# A nanobody against a bacterial cupin domain-containing protein

Target, a cupin domain-containing protein from bacteria: MKYTHLNQQPTTKVSHNSAIDKQTMISSGQIDNLVYFSKACFPPGEIAAGHTHHDMTEVFFIDSGNGEFAINKQIIELTAGSCITIEPGDWHELRNTGDKPLKVTYFGLLTPVNC

Starting nanobody, numbered sequentially along the chain: QVQLQESGGGLVMTGGSLRLSCAVSGRAFSNKIVAWFRQAPGKEREFVSGMYVYSGRTYSADSVKDRFTISRDKTKNTVYLQMNSLKPEDTAVYYCAAVYYTEDTDPYSESSYDYWGQGTQVTVSS

The predicted pose of the binder on its target:
Amino acid sequence: MKYTHLNQQPTTKVSHNSAIDKQTMISSGQIDNLVYFSKACFPPGEIAAGHTHHDMTEVFFIDSGNGEFAINKQIIELTAGSCITIEPGDWHELRNTGDKPLKVTYFGLLTPVNC
Amino acid sequence: QVQLQESGGGLVMTGGSLRLSCAVSGRAFSNKIVAWFRQAPGKEREFVSGMYVYSGRTYSADSVKDRFTISRDKTKNTVYLQMNSLKPEDTAVYYCAAVYYTEDTDPYSESSYDYWGQGTQVTVSS
Repeated sequence: MKYTHLNQQPTTKVSHNSAIDKQTMISSGQIDNLVYFSKACFPPGEIAAGHTHHDMTEVFFIDSGNGEFAINKQIIELTAGSCITIEPGDWHELRNTGDKPLKVTYFGLLTPVNC
Repeated sequence: QVQLQESGGGLVMTGGSLRLSCAVSGRAFSNKIVAWFRQAPGKEREFVSGMYVYSGRTYSADSVKDRFTISRDKTKNTVYLQMNSLKPEDTAVYYCAAVYYTEDTDPYSESSYDYWGQGTQVTVSS
């Protein structure tokens, strides 16, 4: 059994925008195939710049706030309770388009690709 | 925690072949990126070939991509480097390195790798 608490996790930054705080509750290497299990808090107007992962599936759950997920050439409006799966190869950019913090819980799973 | 043990080095003639092995200990073998680096006398250590263990996706330096093949055996937690058409300039100490995959990992940079083996000598004679 493993126990952690969010308040005991160090605050780091989202790699695509240093204005966005994240806390990782489970790190890579602790559970087979799990890359991370984290929460992030986007201040109003902040964006995690668009990027692509080739070896990972990501799942994002919106805890609170409003925003947009640009995924390839589609825009998905986000509200609390939104759940988005980003598959390997999907270009994706998460945007807080609201006036309140956008809080998300998200995790990554290693995923096979053709090679 | 994670320990790496290289084997398979030795002396070989130009044009010959060798297969290096890297036995990887520790949990979550599949969550690792495993790579081979080499250091020739008087030179800096350089990237050779690497693998995302889960997917099997590989990447190699341009100088070796047509001659060296990286592979894995998940049942033995082992990564292999098959080196063909060896040249004298391939003479070096070969190191196995590993790290747990993260979104920020630069797989070509030696600074990304947390765990290193002791190295195995490969000597290619004329």

All structures and binding outcomes here come from computation rather than measurement.

## CDR2 and CDR3 around target D55 and M56

In the first trial the binder carries R57L, and its predicted association with the target is disfavored relative to the parent, meaning the best design so far. R57, in CDR2, forms a salt bridge with target D55 and rests against target V113. Leucine keeps some hydrophobic bulk but offers nothing to a carboxylate, and the variant cannot be placed on the target with confidence. The lost charge pair is the likely cost, and the starting design remains the parent.

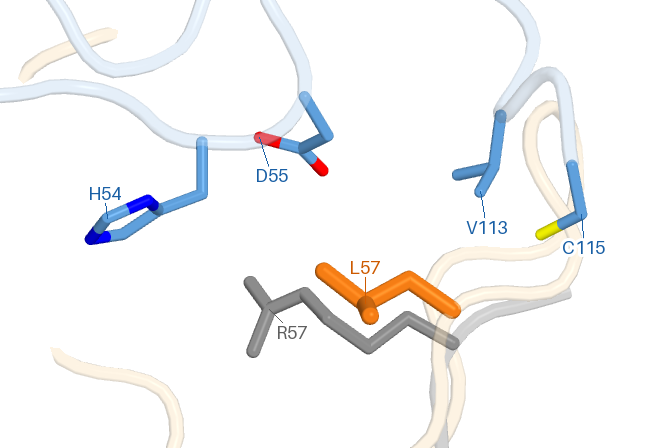
R57L near target H54, D55, V113 and C115, with the old side chain in gray, the new one in orange and target residues in blue. The close-ups each come from a single predicted structure, whose polar contacts are dashed; the text counts only contacts that most of the models share.

If you make Y52F and G56S together in CDR2, predicted binding stays about where it was. Y52 lies against target D55, whereas phenylalanine, lacking the hydroxyl, only grazes it. G56 just reaches target C115, and serine finds no lasting partner. Elsewhere, binder E103 settles against target H53, while binder N31 loses its hydrogen bond to the backbone of target I31. These shifts may be minor or may cancel, and neither replacement is kept.

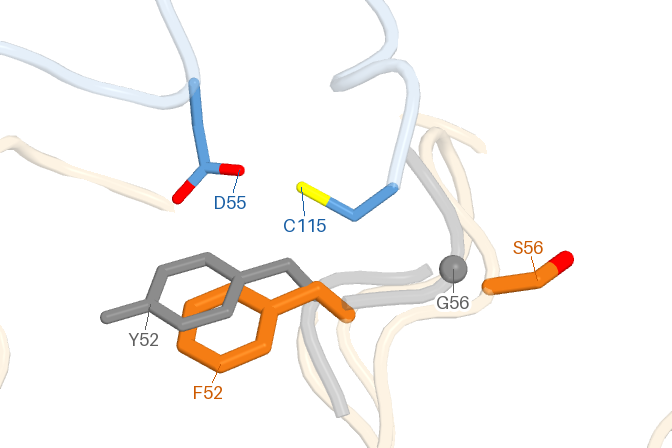
Y52F and G56S, shown with target D55 and C115.

Under Y52L and E103P, the interface is predicted to become stronger. Leucine at 52 keeps the contact with target D55 and adds one with target L110, a natural partner for an aliphatic side chain. In CDR3, E103 holds its negative charge close to that of target E58. Proline removes this pairing and lays its nonpolar ring against target Y36 and M56, and it may also stiffen the loop. Both changes make chemical sense, so we cannot divide the credit. Both go into the new parent.

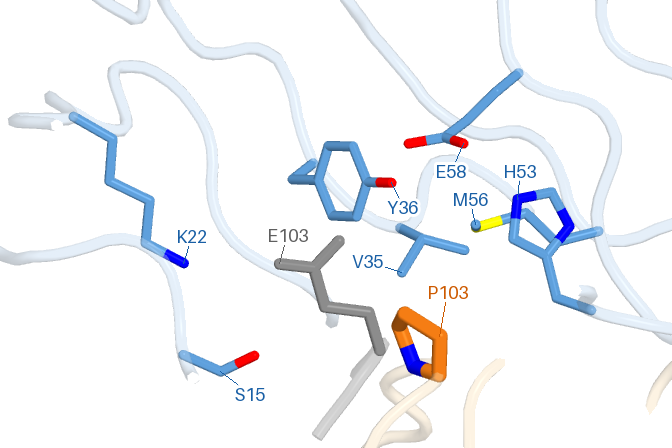
E103P among target residues including Y36, H53, M56 and E58.

## CDR1 and the target backbone at N33 and L34

With N31L and S55Q on the binder, predicted affinity falls far below the parent's. N31, in CDR1, hydrogen bonds to the backbone of target N33 and L34 and sits against N33 and L110. Leucine is similar in size but has no polar group for those bonds. In CDR2, S55 hydrogen bonds to target D55 and touches V113, a position that the longer glutamine may not fit. No reliable bound structure emerges, so either change could be responsible, and both are dropped.

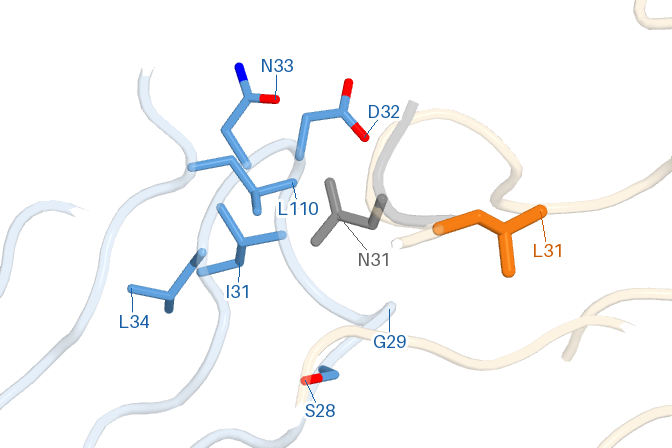
N31L beside the target stretch from S28 to L34, and target L110.

What N31D, Y59F and D104N do together is sharply reduce predicted binding. Y59 in CDR2 only brushes target D55, and D104 in CDR3 only brushes target S15, so suspicion falls mainly on position 31. Aspartate has the shape of asparagine, but it cannot donate a hydrogen bond and would put a charge near backbone carbonyls. That remains an inference, since there are three replacements and no dependable pose. The parent stays.

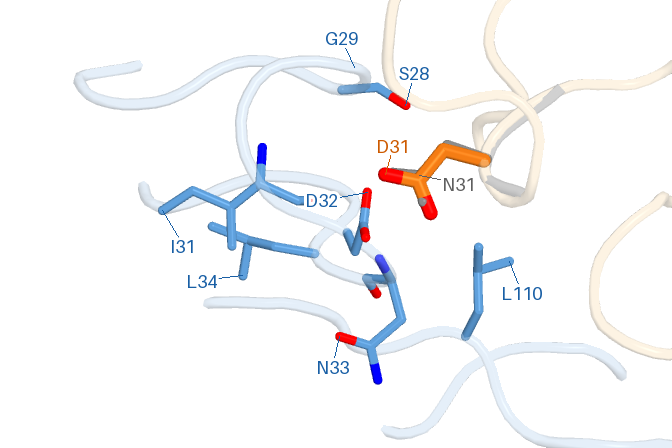
N31D, with the variant laid onto the earlier design's pose, near target D32, N33, L34 and L110.

For N31L with L52F, the model returns severely impaired binding, and again the parent stays. Leucine at 31 gives up the means of bonding to the target backbone, while phenylalanine puts a larger, rigid ring where L52 meets target D55 and L110. The placement of the binder is too uncertain to read new contacts. Phenylalanine at 52 was tolerated earlier, in a different background, which makes the loss of N31 the likelier cause.

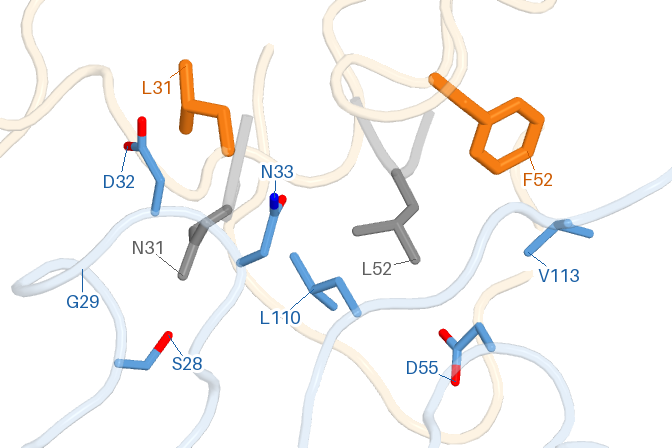
N31L and L52F, with target residues including N33, D55 and L110.

## The loops surrounding target L110

For the binder carrying Y54F, predicted association is on par with the parent's. The CDR2 ring lies against target N33, L110, T111 and P112 with or without its hydroxyl, so the ring itself seems to be what this surface uses. Neighboring binder S55 loses its hydrogen bond to target D55 at no evident net cost, which suggests that bond is dispensable. The replacement is not adopted in this trial.

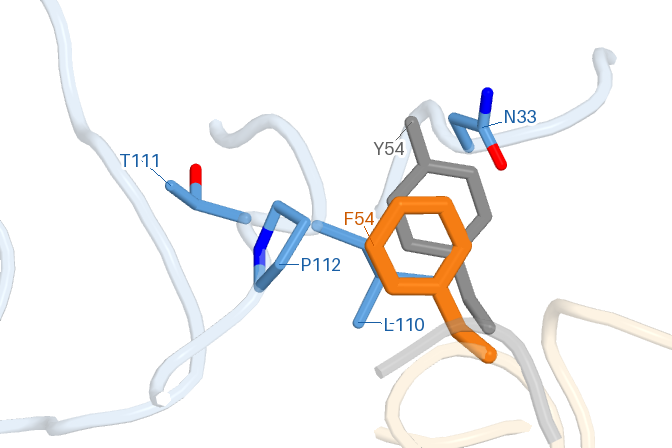
Y54F against target N33, L110, T111 and P112.

If you make N31L and P103E, predicted binding goes down steeply. Here there is a structure to inspect. Leucine at 31 touches target D32, N33, V35 and L110, but the hydrogen bonds to the backbone are gone. Glutamate at 103 gives up proline's contacts with target Y36 and M56 and again sits near the like charge of E58.

Other contacts disappear too: binder A28 leaves target G29, binder L52 leaves target L110, and binder F54's predecessor, Y54, leaves target N33. Nonpolar contact at 31 apparently cannot make up for all this, though the damage cannot be assigned to one replacement. Neither is kept.

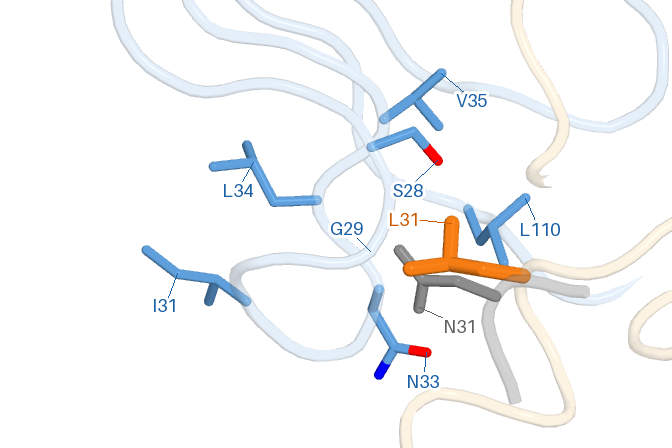
N31L among target residues including N33, L34, V35 and L110.

Under A28H, S55G and Y101E, the modelled interface becomes much weaker. A28, in CDR1, sits against target G29, where histidine may be too bulky. Glycine at 55 removes the hydroxyl that bonds to target D55. Y101, in CDR3, makes a backbone hydrogen bond with target S28 and lies against target V35 and L110, so glutamate would bring a charge to a hydrophobic patch. That is chemically the most suspect change, but no trustworthy pose is available to check it. The parent is unchanged.

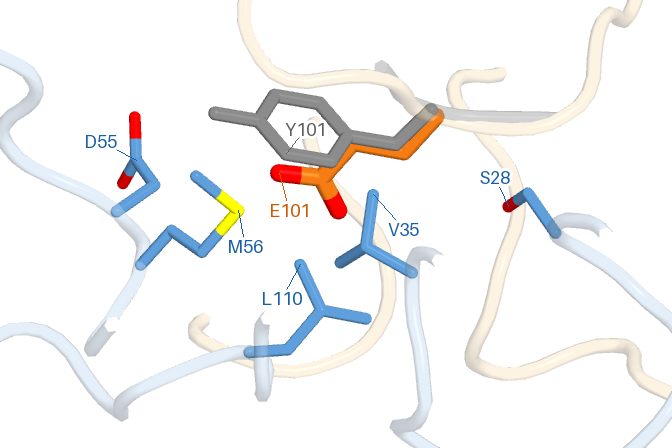
Y101E, with the variant laid onto the earlier design's pose, near target S28, V35, D55, M56 and L110.

With A28S, Y54F and S112D on the binder, predicted affinity rises above the parent's. Serine at 28 keeps alanine's contact with target G29 and adds hydrogen bonds to the G29 backbone and to target D32. A small hydroxyl side chain suits this polar loop. F54 retains the ring's contacts with target N33 and L110 to P112, and binder S55 again loses its bond to target D55. Position 112, in CDR3, has no persistent target contact as either residue.

Since Y54F alone was neutral, A28S is the most plausible source of the gain, although an indirect effect of S112D cannot be excluded. All three are carried forward.

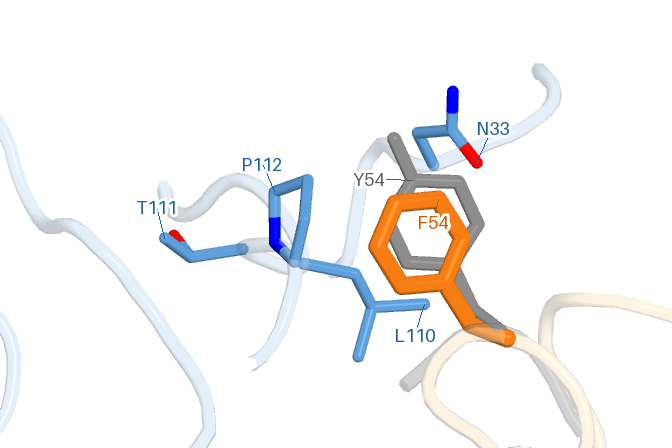
Y54F, shown with target N33, L110, T111 and P112.

## CDR1 and its neighbors across the interface

What K32L does, by itself, is boost predicted binding. Neither lysine nor leucine at this CDR1 position keeps any contact with the target, so the contacts do not explain the result. The position directly follows binder N31, and an effect on the shape of the loop is conceivable, but that is conjecture. L32 becomes part of the parent.

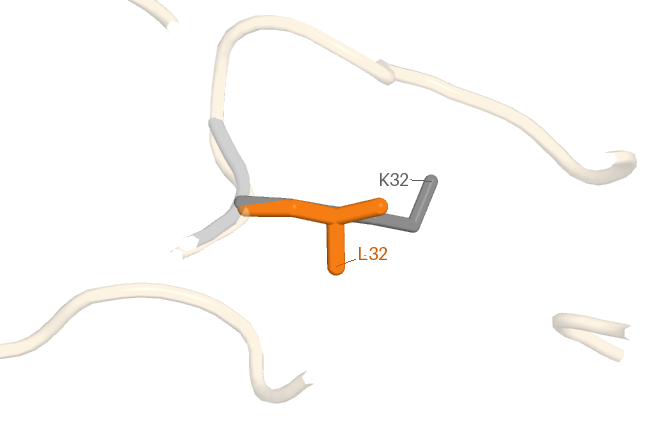
K32L, with no target residue close enough to be drawn.

For R27F, N31I and L52E, the model gives greatly impaired binding. R27, in CDR1, rests on target G29 close to the like charge of target K2, so removing its charge might seem helpful. However, isoleucine at 31 cannot reproduce the hydrogen bonds to the backbone of target N33 and L34. Glutamate at 52 would also place an acid beside target D55 and the nonpolar L110. With no convincing bound arrangement, these liabilities cannot be separated, and none of the three is kept.

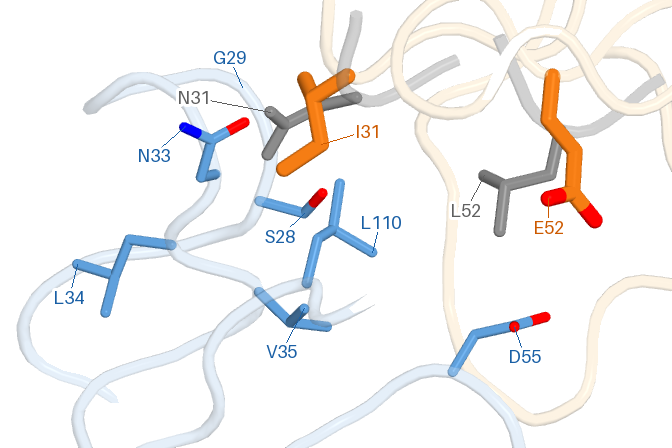
N31I and L52E, with target residues including N33, L34, D55 and L110.

For the binder carrying N31S, R57Y and P103Y, predicted association is strongly disfavored relative to the parent. Serine is polar but shorter than asparagine, and may not bridge the same backbone groups. Tyrosine at 57 forfeits the salt bridge with target D55. At 103, it puts a large ring where the compact proline fits against target Y36, H53 and M56. The variant finds no well-defined position on the target, and any of these changes could account for that. The parent stands.

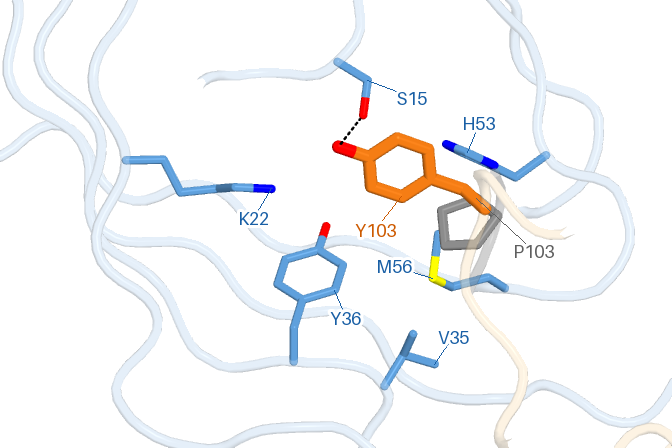
P103Y among target residues including V35, Y36, H53 and M56.

## The margins near target K2, S15 and V113

If you make R27Y and Y59H, predicted binding goes down. Tyrosine at 27 removes the positive charge near target K2, keeps the contact with target G29 and adds one with Q30. Histidine at 59 loses tyrosine's faint touch on target D55. On paper this looks harmless or even useful, so the contacts do not account for the decline. Relieving a like-charge pair is no guarantee of a gain, and the parent keeps R27 and Y59.

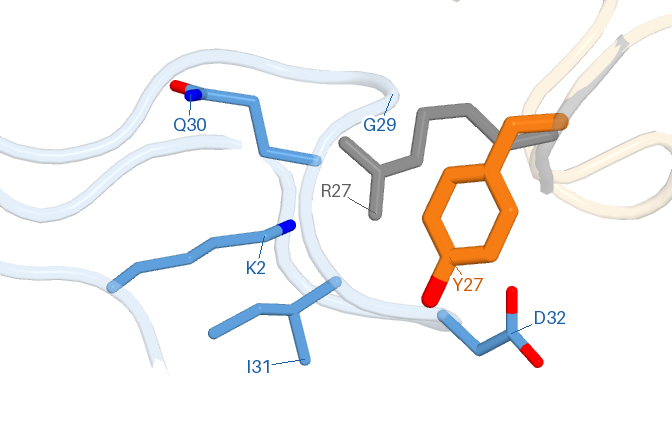
R27Y near target K2, G29, Q30, I31 and D32.

Under S55I and D104K, the interface is predicted to become far weaker. In this parent S55 only skims target D55 and V113. Isoleucine presses against D55, L110, T111 and P112, while binder F54 loses its contact with T111. Lysine at 104 still touches target S15 but lacks aspartate's hydrogen bond to it.

Binder N31 gains a bond to the backbone of target I31 and a contact with D32, yet the extra contacts do not rescue the variant. Isoleucine may crowd the ring and the D55 carboxylate, or the charge reversal at 104 may be costly. Both replacements are discarded.

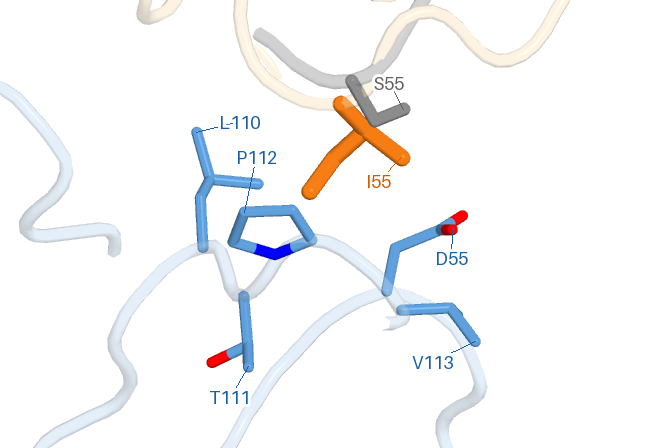
S55I beside target D55, L110, T111, P112 and V113.

## What the target asks of a binder

The best design overall is the parent established by K32L. It carries A28S, K32L, Y52L, Y54F, E103P and S112D, has a confidently modelled interface, and is predicted to bind far better than the starting nanobody.

Final sequence: QVQLQESGGGLVMTGGSLRLSCAVSGRSFSNLIVAWFRQAPGKEREFVSGMLVFSGRTYSADSVKDRFTISRDKTKNTVYLQMNSLKPEDTAVYYCAAVYYTPDTDPYSESDYDYWGQGTQVTVSS

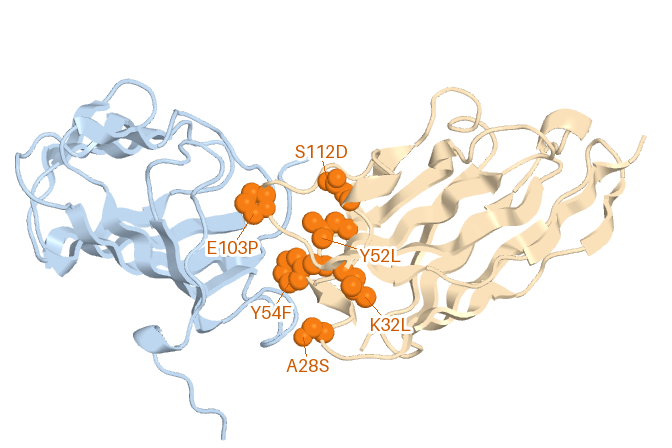
The whole final complex, with the target in pale blue, the binder in pale orange and the side chains that differ from the start as orange spheres.

In CDR1, the predictions favor polar side chains that hydrogen bond to the target's loop. Asparagine at 31 bonds to the backbone of target N33 and L34. Every variant replacing it, whether with leucine, isoleucine, aspartate or serine, fares much worse, although each also has other changes. Serine at 28 suits target G29 and D32. Leucine at 32 is preferred to lysine for reasons the contacts do not reveal.

Around target L110, the predictions favor nonpolar packing: leucine at 52, an aromatic ring at 54 with the hydroxyl optional, and Y101, which also covers target V35 and M56. Nearby, binder Y100 lies against target S28 and G29, though it is never varied, and a compact proline at 103 fits target Y36, H53 and M56. Arginine at 57 supplies the charge partner for target D55, and aspartate at 104 bonds to target S15.

The predictions argue against losing the amide at 31 or the charge at 57. More tentatively, since these changes come in combinations, they disfavor acids at 52, 101 and 103, larger side chains at 55, and lysine at 104. Added contact is most promising where it leaves the hydrogen bonds, the salt bridge and the packing around target L110 intact.